The target is an antitoxin Xre/MbcA/ParS-like toxin-binding domain-containing protein from Bacteroidota: MGKLEQYFKGEESWIKYSNLFGEDWTNSNFQLKLLEKCNGKLDIAKVIFYHLGENSLKWMDSNVPALDDLTPLECLNDEKLINRLKECLHRFP

The starting binder is a nanobody of 120 residues: QGQLVESGGGLVQPGGSLRLSCADAGSLFSTSVLGWYRQAPGKERELVARINSSGTTIYADFVKGRFTISRDNAKSTLYLQMNSLKPEDTAMYYCAKFVYDDREGVLGYWGQGTRVTVSA

Folding the sequences together gives this model.
């Protein structure tokens, strides 16, 4: 698998994309747990929740081939890996 | 995980309406994200509308309030009501289902498409 962070289109493009998914966000108990698991990164949490719903927390702990077999949680440890996760999410249909 | 069959396409005059349907014979319809996409001759496939499992919708800018996506989970059917059709809406319209996957997050399943032609 190639390294997805090389294809990251920049923070401006990411924010435009992630803002599409905010209407579901009501600060429910589940959503706040997801936000905490995402290290407070609301943009990432919104995209994950819109697409995965109740499966969001489980996926955060799953080894993902597109992330070079890292978990989404592991990708939150540095900026390069955060960009890898953002590009992975940006490729969600 | 599913077989998606679109219907409801056809020939219509500008300003007319069509209602597209997409029946899912597979599983996990009610928990999936669903979408309508279109592809005109010589162009790339593009998003028309999307609706997630809780009913939250997203529309492409060109829709401008003319189309409405909806889902009926009891019938495992996705709809696109298209009003005020224009010649530039002429395309093959595809429905898609995006199912949760432990590894990929989502996996996409696509129908074969239904043709919409808008001409005088």
């Amino acid at each position: 698998m190639g390294k997805l962070e090389q294809y990251f289109k920049g923070e401006e493009s990411w924010i435009k994309y992630s803002n599409l998914f905010g209407e579901d966000w009501t600060n429910s108990n589940f959503q706040l747990k997801l936000l905490e698991k995402c290290n407070g990164k609301l943009d990432i949490a919104k995209v994950i929740f819109y697409h995965l719903g109740e499966n969001s927390l489980k996926w955060m702990d799953s080894n993902v081939p597109a992330l070079d077999d890292l978990t989404p949680l592991e990708c939150l440890n540095d900026e390069k890996l955060i960009n890898r996760l953002k590009e992975c999410l940006h490729r969600f249909p | 995980q599913g077989q998606l069959v679109e219907s409801g396409g056809g020939l219509v005059q500008p300003g007319g309406s069509l209602r597209l349907s997409c029946a899912d014979a597979g599983s996990l319809f009610s928990t999936s994200v669903l979408g309508w996409y279109r592809q005109a001759p010589g162009k790339e496939r593009e998003l028309v509308a999307r609706i997630n499992s809780s009913g939250t919708t997203i529309y492409a800018d060109f829709v401008k309030g003319r189309f409405t996506i909806s889902r009926d989970n009891a019938k495992s059917t996705l709809y696109l009501q298209m009003n005020s059709l224009k010649p530039e809406d002429t395309a093959m319209y595809y429905c898609a289902k995006f199912v949760y996957d432990d590894r990929e997050g989502v996996l996409g399943y696509w129908g074969q498409g239904t043709r919409v032609t808008v001409s005088a």

Numbering runs sequentially along each chain, without an antibody scheme. The target's site offers helical residues, including F49, Y50, H51, L52, K58 and W59, and loops carrying acidic E23 and D24 and nonpolar F92 and P93. The binder's CDR2 loop faces target D24 and Y50, while its CDR3 loop covers target L52, W59, F92 and P93. All structures and outcomes here are computed predictions, so experiments might show something different. Each trial edits the baseline, the best design so far.

Binder G105, in CDR3, only grazes target L52, W59 and F92. Is G105→F an improvement over the baseline?

Result: No, it is a predicted step backward. The phenylalanine rests against target P65, but binder S54, D102 and R103 each lose hydrogen bonding. The loop may need glycine's small size or flexibility.

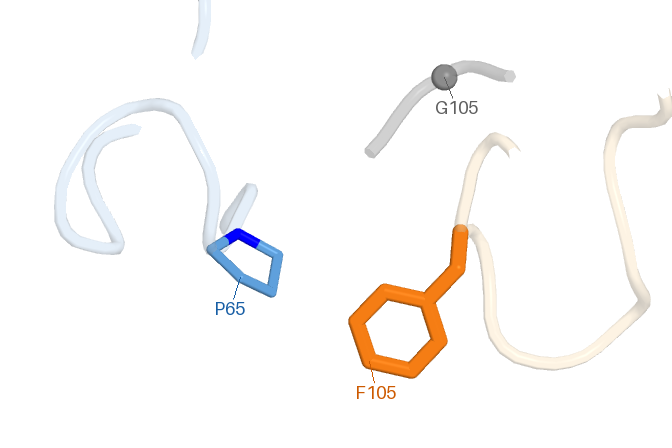
G105→F near target P65, with the old binder laid onto the new pose (old side chain gray, new orange, target blue). Here and below, any dashes link polar atoms that lie close in one sampled model; the text goes by what most predictions agree on, which may be fewer bonds.

Binder Y100, in CDR3, lies against target L52, N55, K58 and W59. Does Y100→N make the binder less effective?

Result: Yes, predicted binding weakens. Asparagine touches target L52 and hydrogen-bonds to its backbone but loses the other partners, suggesting that the ring's broad coverage matters.

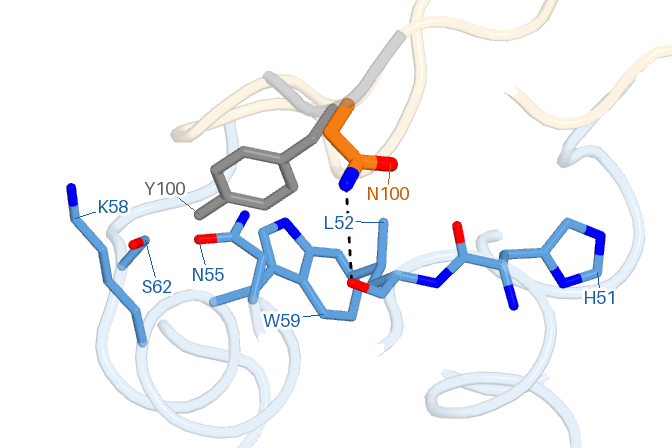
Y100→N with target H51, L52, N55, K58, W59 and S62.

Binder S54, in CDR2, hydrogen-bonds to target D24. With S54→R, does the binder become less sticky?

Result: No, it is predicted to be stickier, and the edit joins the baseline. Arginine forms a salt bridge with target D24, leans on F49 and hydrogen-bonds to the backbones of F49 and Y50. Its charge and reach probably explain the gain, though contacts also shift elsewhere: binder R50 gains a hydrogen bond to target Y17, while binder D102 and R103 lose hydrogen bonds.

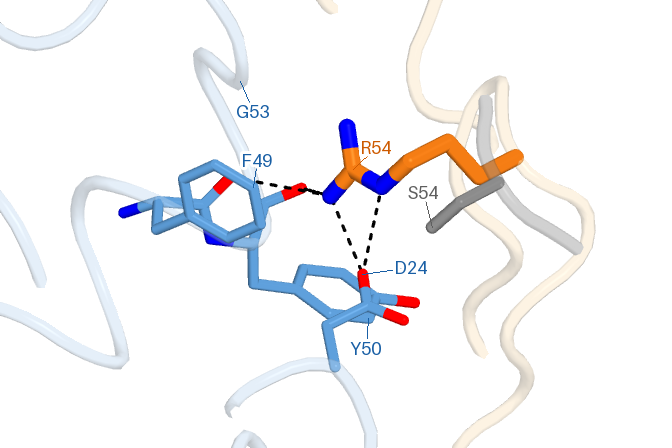
S54→R with target D24, F49, Y50 and G53.

Binder N52, in CDR2, hydrogen-bonds to target D24 and nestles against Y50, with hydrogen bonds involving both its own backbone and that tyrosine's. Would N52→Y strengthen the grip?

Result: No, the predicted grip is far weaker. No reliable bound arrangement emerges, so we can only suspect that the ring is too bulky.

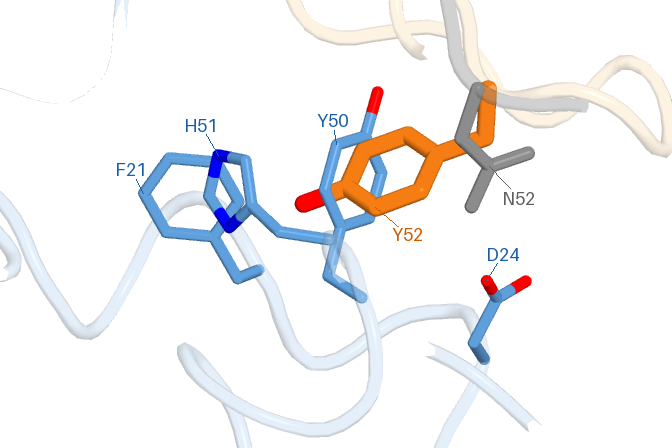
N52→Y laid onto the earlier design's pose, with target F21, D24, Y50 and H51.

Binder F98, in CDR3, contacts target H51, L52, F92 and P93. Is F98→L an upgrade or a downgrade?

Result: A predicted upgrade, carried forward alongside S54→R. Leucine keeps only target F92 and P93, while binder R50 gains a hydrogen bond to the target's F92 backbone and binder V106 reaches target L52. A smaller nonpolar side chain may let its neighbours settle closer.

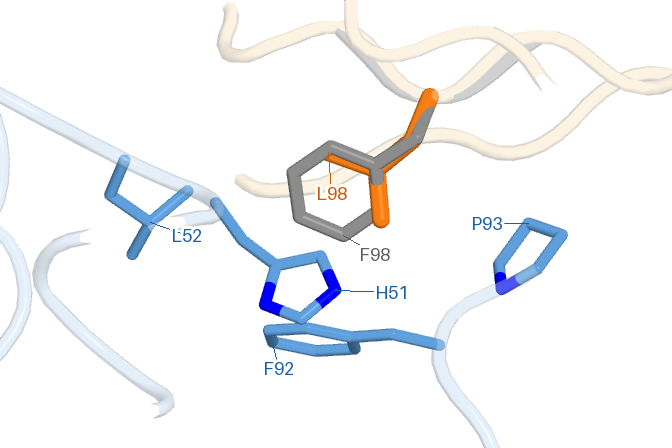
F98→L with target H51, L52, F92 and P93.

Return to binder N52 and its hydrogen bonds with target D24 and Y50. Would N52→M compromise the hold?

Result: Yes, the predicted hold suffers greatly. Methionine still touches target Y50 but makes none of those bonds, and binder R54 loses its links to the target's F49 and Y50 backbones. These two binder positions seem to work together.

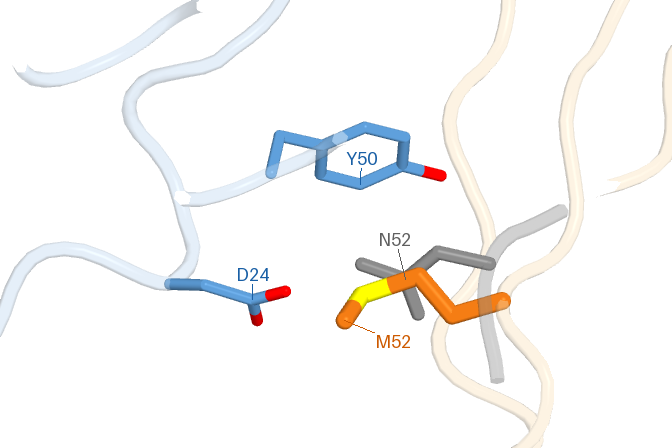
N52→M with target D24 and Y50.

Binder T57, in CDR2, just brushes target E23 and Y50. Does T57→V improve on the baseline?

Result: No, predicted binding is on par, and the baseline stays. Valine is equally peripheral, which may explain the tolerance, although binder R50 loses hydrogen bonds to target Y17 and H51.

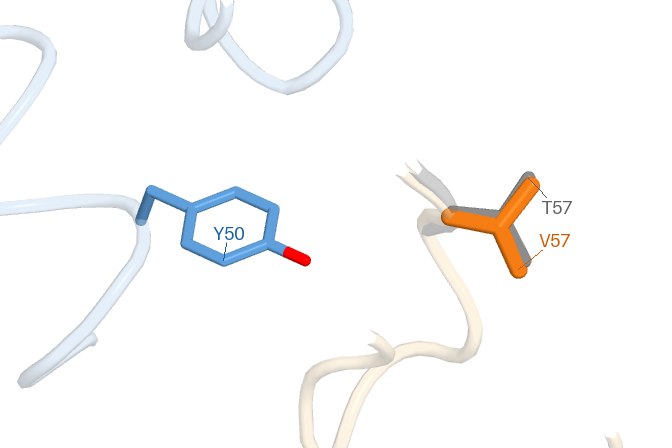
T57→V with target Y50.

Binder T56, in CDR2, touches target E23, D24 and Y50, hydrogen-bonding to D24 and, through its own backbone, to Y50. Does T56→F make the binder less effective?

Result: No, it is predicted to be about as effective, and threonine stays. Phenylalanine loses the bond to target D24 but rests on E23 and D24 and keeps the backbone bond, which may matter more than the hydroxyl.

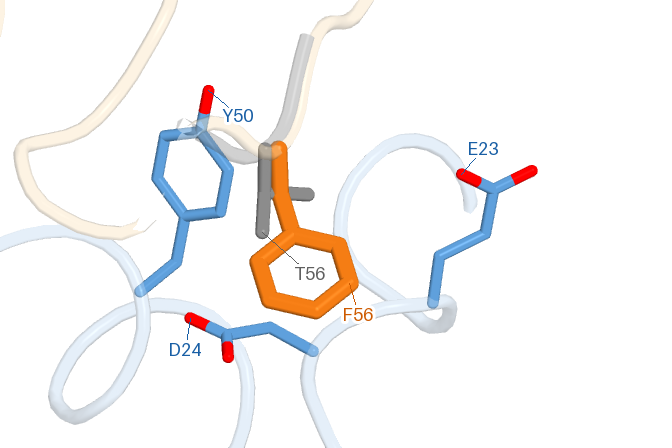
T56→F with target E23, D24 and Y50.

Binder R103, in CDR3, has no lasting target contact in this baseline. With R103→S, does the binder become less sticky?

Result: No, predicted stickiness is much the same, and the edit is set aside. Serine finds no steady partner either, so there is probably little to lose.

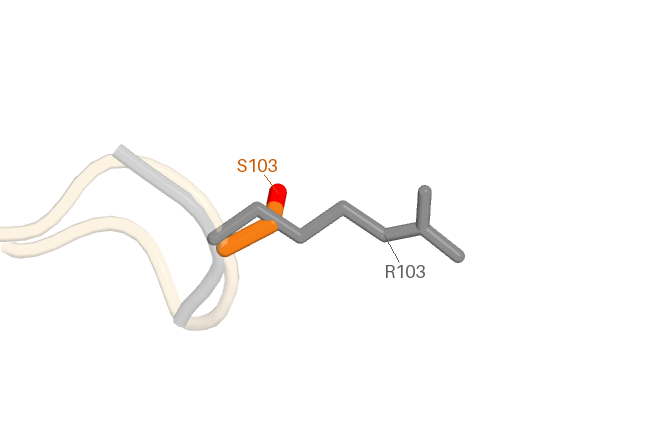
R103→S, with no target residue close enough to draw.

Consider binder T56 again, beside target E23, D24 and Y50. Would T56→R strengthen the grip?

Result: No, predicted binding stays roughly where it is, so the baseline stands. Arginine keeps the backbone bond to target Y50 and forms a salt bridge with D24. Binder R54 already pairs with that aspartate, so another positive charge may add little.

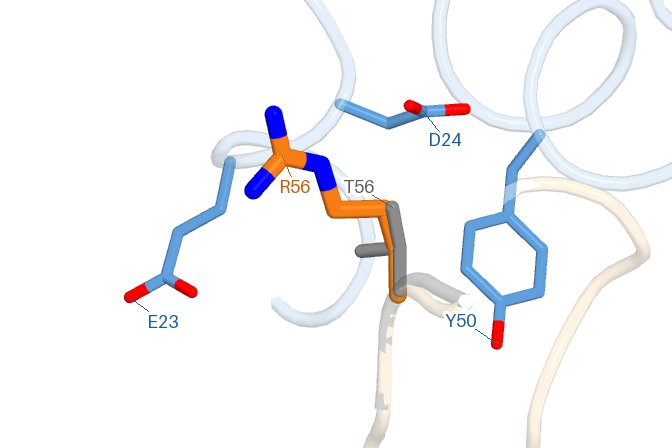
T56→R with target E23, D24 and Y50.

With F98→L now in the baseline, binder N52 still bonds to target D24 and Y50. Is N52→Y an upgrade or a downgrade here?

Result: A large predicted downgrade. Again the binder cannot be placed with confidence, and crowding remains only a guess.

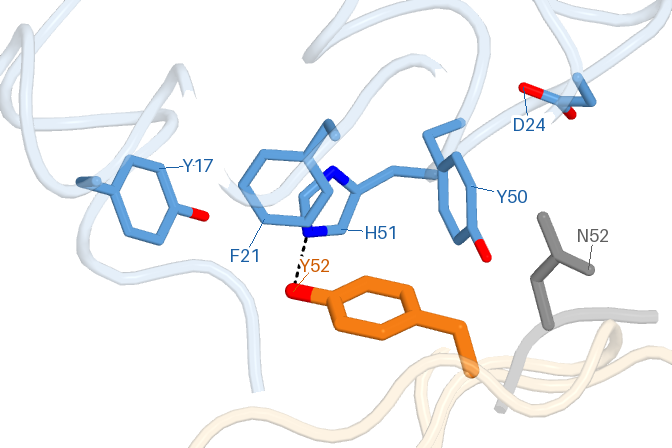
N52→Y with target Y17, F21, D24, Y50 and H51.

Binder N52 presents an amide to target D24 and Y50, whereas serine offers a hydroxyl. Would N52→S compromise the hold?

Result: Yes, the predicted hold loosens. Serine keeps its backbone bond and packing with target Y50, but the bonds to D24 and to Y50's backbone disappear. It is probably too short to bridge them.

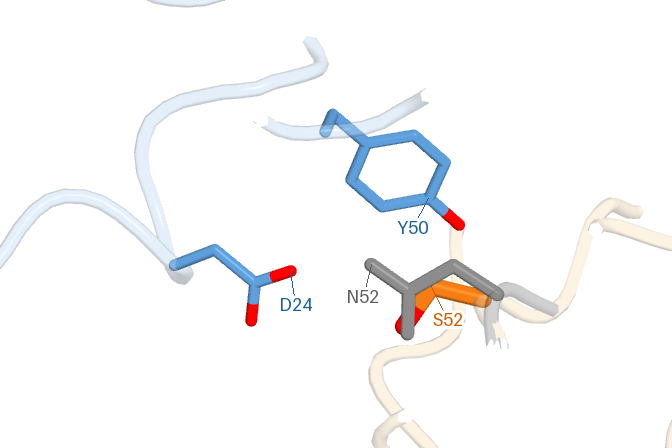
N52→S with target D24 and Y50.

Binder N52 engages target D24 and Y50 without carrying a charge. Is N52→R an improvement?

Result: No, it is a step backward in predicted binding. The new arginine touches target Y50 and forms a salt bridge with D24, but binder R54 loses its own bridge and its bond to the target's F49 backbone. The arginines appear to compete.

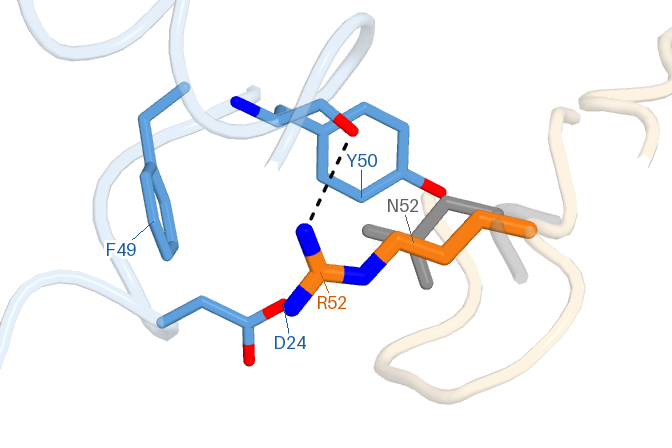
N52→R with target D24, F49 and Y50.

Binder V106, in CDR3, sits against target L52, W59 and F92. Does V106→A make the binder less effective?

Result: No, it is modelled as about equally effective, and valine stays. Alanine reaches only target F92, and binder Y100 loses touch with target L52. The contacts do not explain why this costs so little.

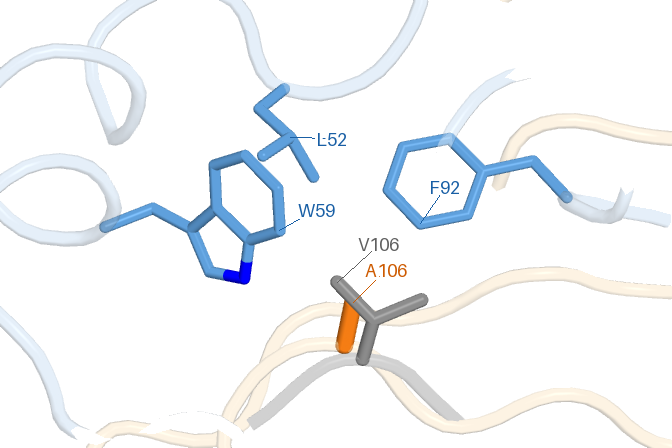
V106→A with target L52, W59 and F92.

Binder N52, bonded to target D24 and Y50, has as many heavy atoms as isoleucine. With N52→I, does the binder become less sticky?

Result: Yes, it is predicted to be far less sticky. Only packing against target Y50 remains, and binder R54 loses its bond to the target's F49 backbone. As with methionine, nonpolar contact seems a poor substitute for the hydrogen bonds.

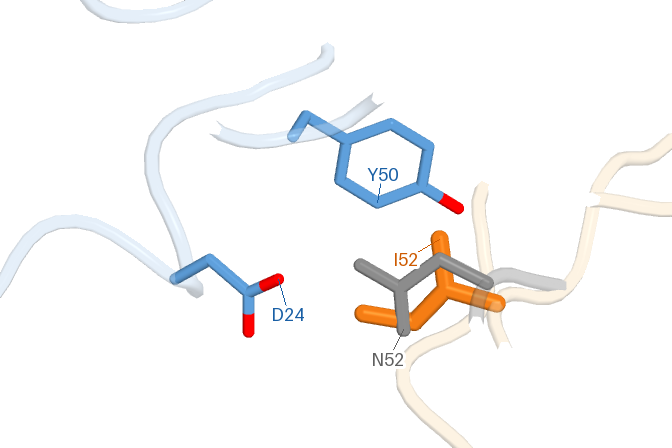
N52→I with target D24 and Y50.

Binder T57 makes only glancing contact with target E23 and Y50. Would T57→E strengthen the grip?

Result: No, predicted binding hardly moves, and the baseline stays. Glutamate merely skims target E23, probably too loosely for their like charges to matter.

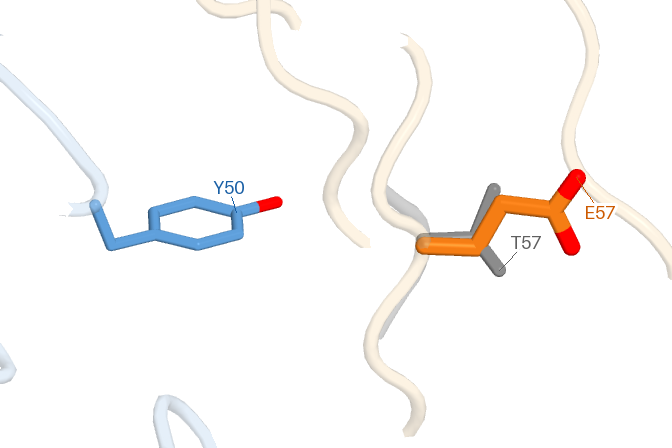
T57→E with target Y50.

Binder Y100 spreads across target L52, N55, K58 and W59. Is Y100→F an upgrade or a downgrade?

Result: Neither; it is a predicted sideways move, and tyrosine stays. Phenylalanine keeps the same partners. Set beside Y100→N, this suggests that the ring matters and the hydroxyl is dispensable.

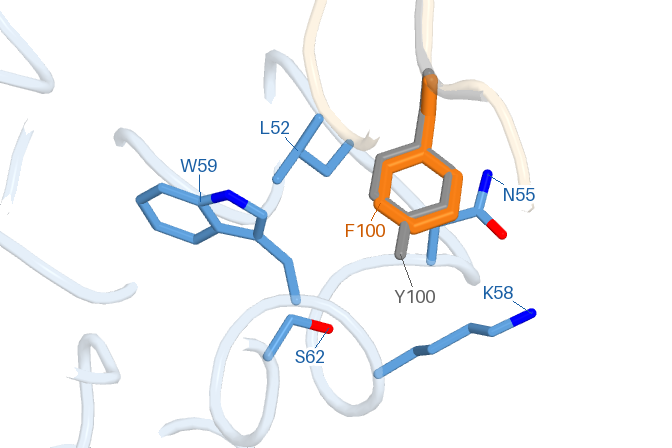
Y100→F with target L52, N55, K58, W59 and S62.

The best design is S54→R + F98→L, with a confidently modelled interface and far better predicted binding than the start: QGQLVESGGGLVQPGGSLRLSCADAGSLFSTSVLGWYRQAPGKERELVARINSRGTTIYADFVKGRFTISRDNAKSTLYLQMNSLKPEDTAMYYCAKLVYDDREGVLGYWGQGTRVTVSA

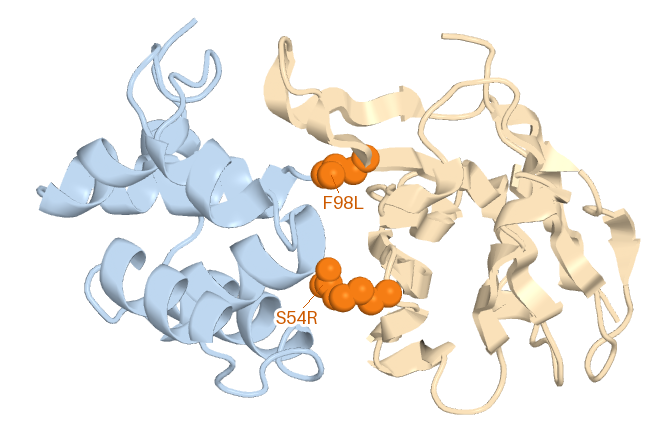
The final complex, with the target pale blue, the binder pale orange and the side chains of S54→R + F98→L as orange spheres.

So what does this target want from a binder? The predictions favor a polar CDR2 network around target D24, F49 and Y50, with asparagine at binder position 52 and arginine at 54. In CDR3, they favor an aromatic ring at 100, leucine over phenylalanine at 98, and glycine over phenylalanine at 105. Binder positions 56, 57, 103 and 106 tolerate the edits tried, without predicted gain. Above all, the predictions argue against replacing binder N52: serine and arginine weaken modelled binding, and tyrosine, methionine and isoleucine weaken it greatly.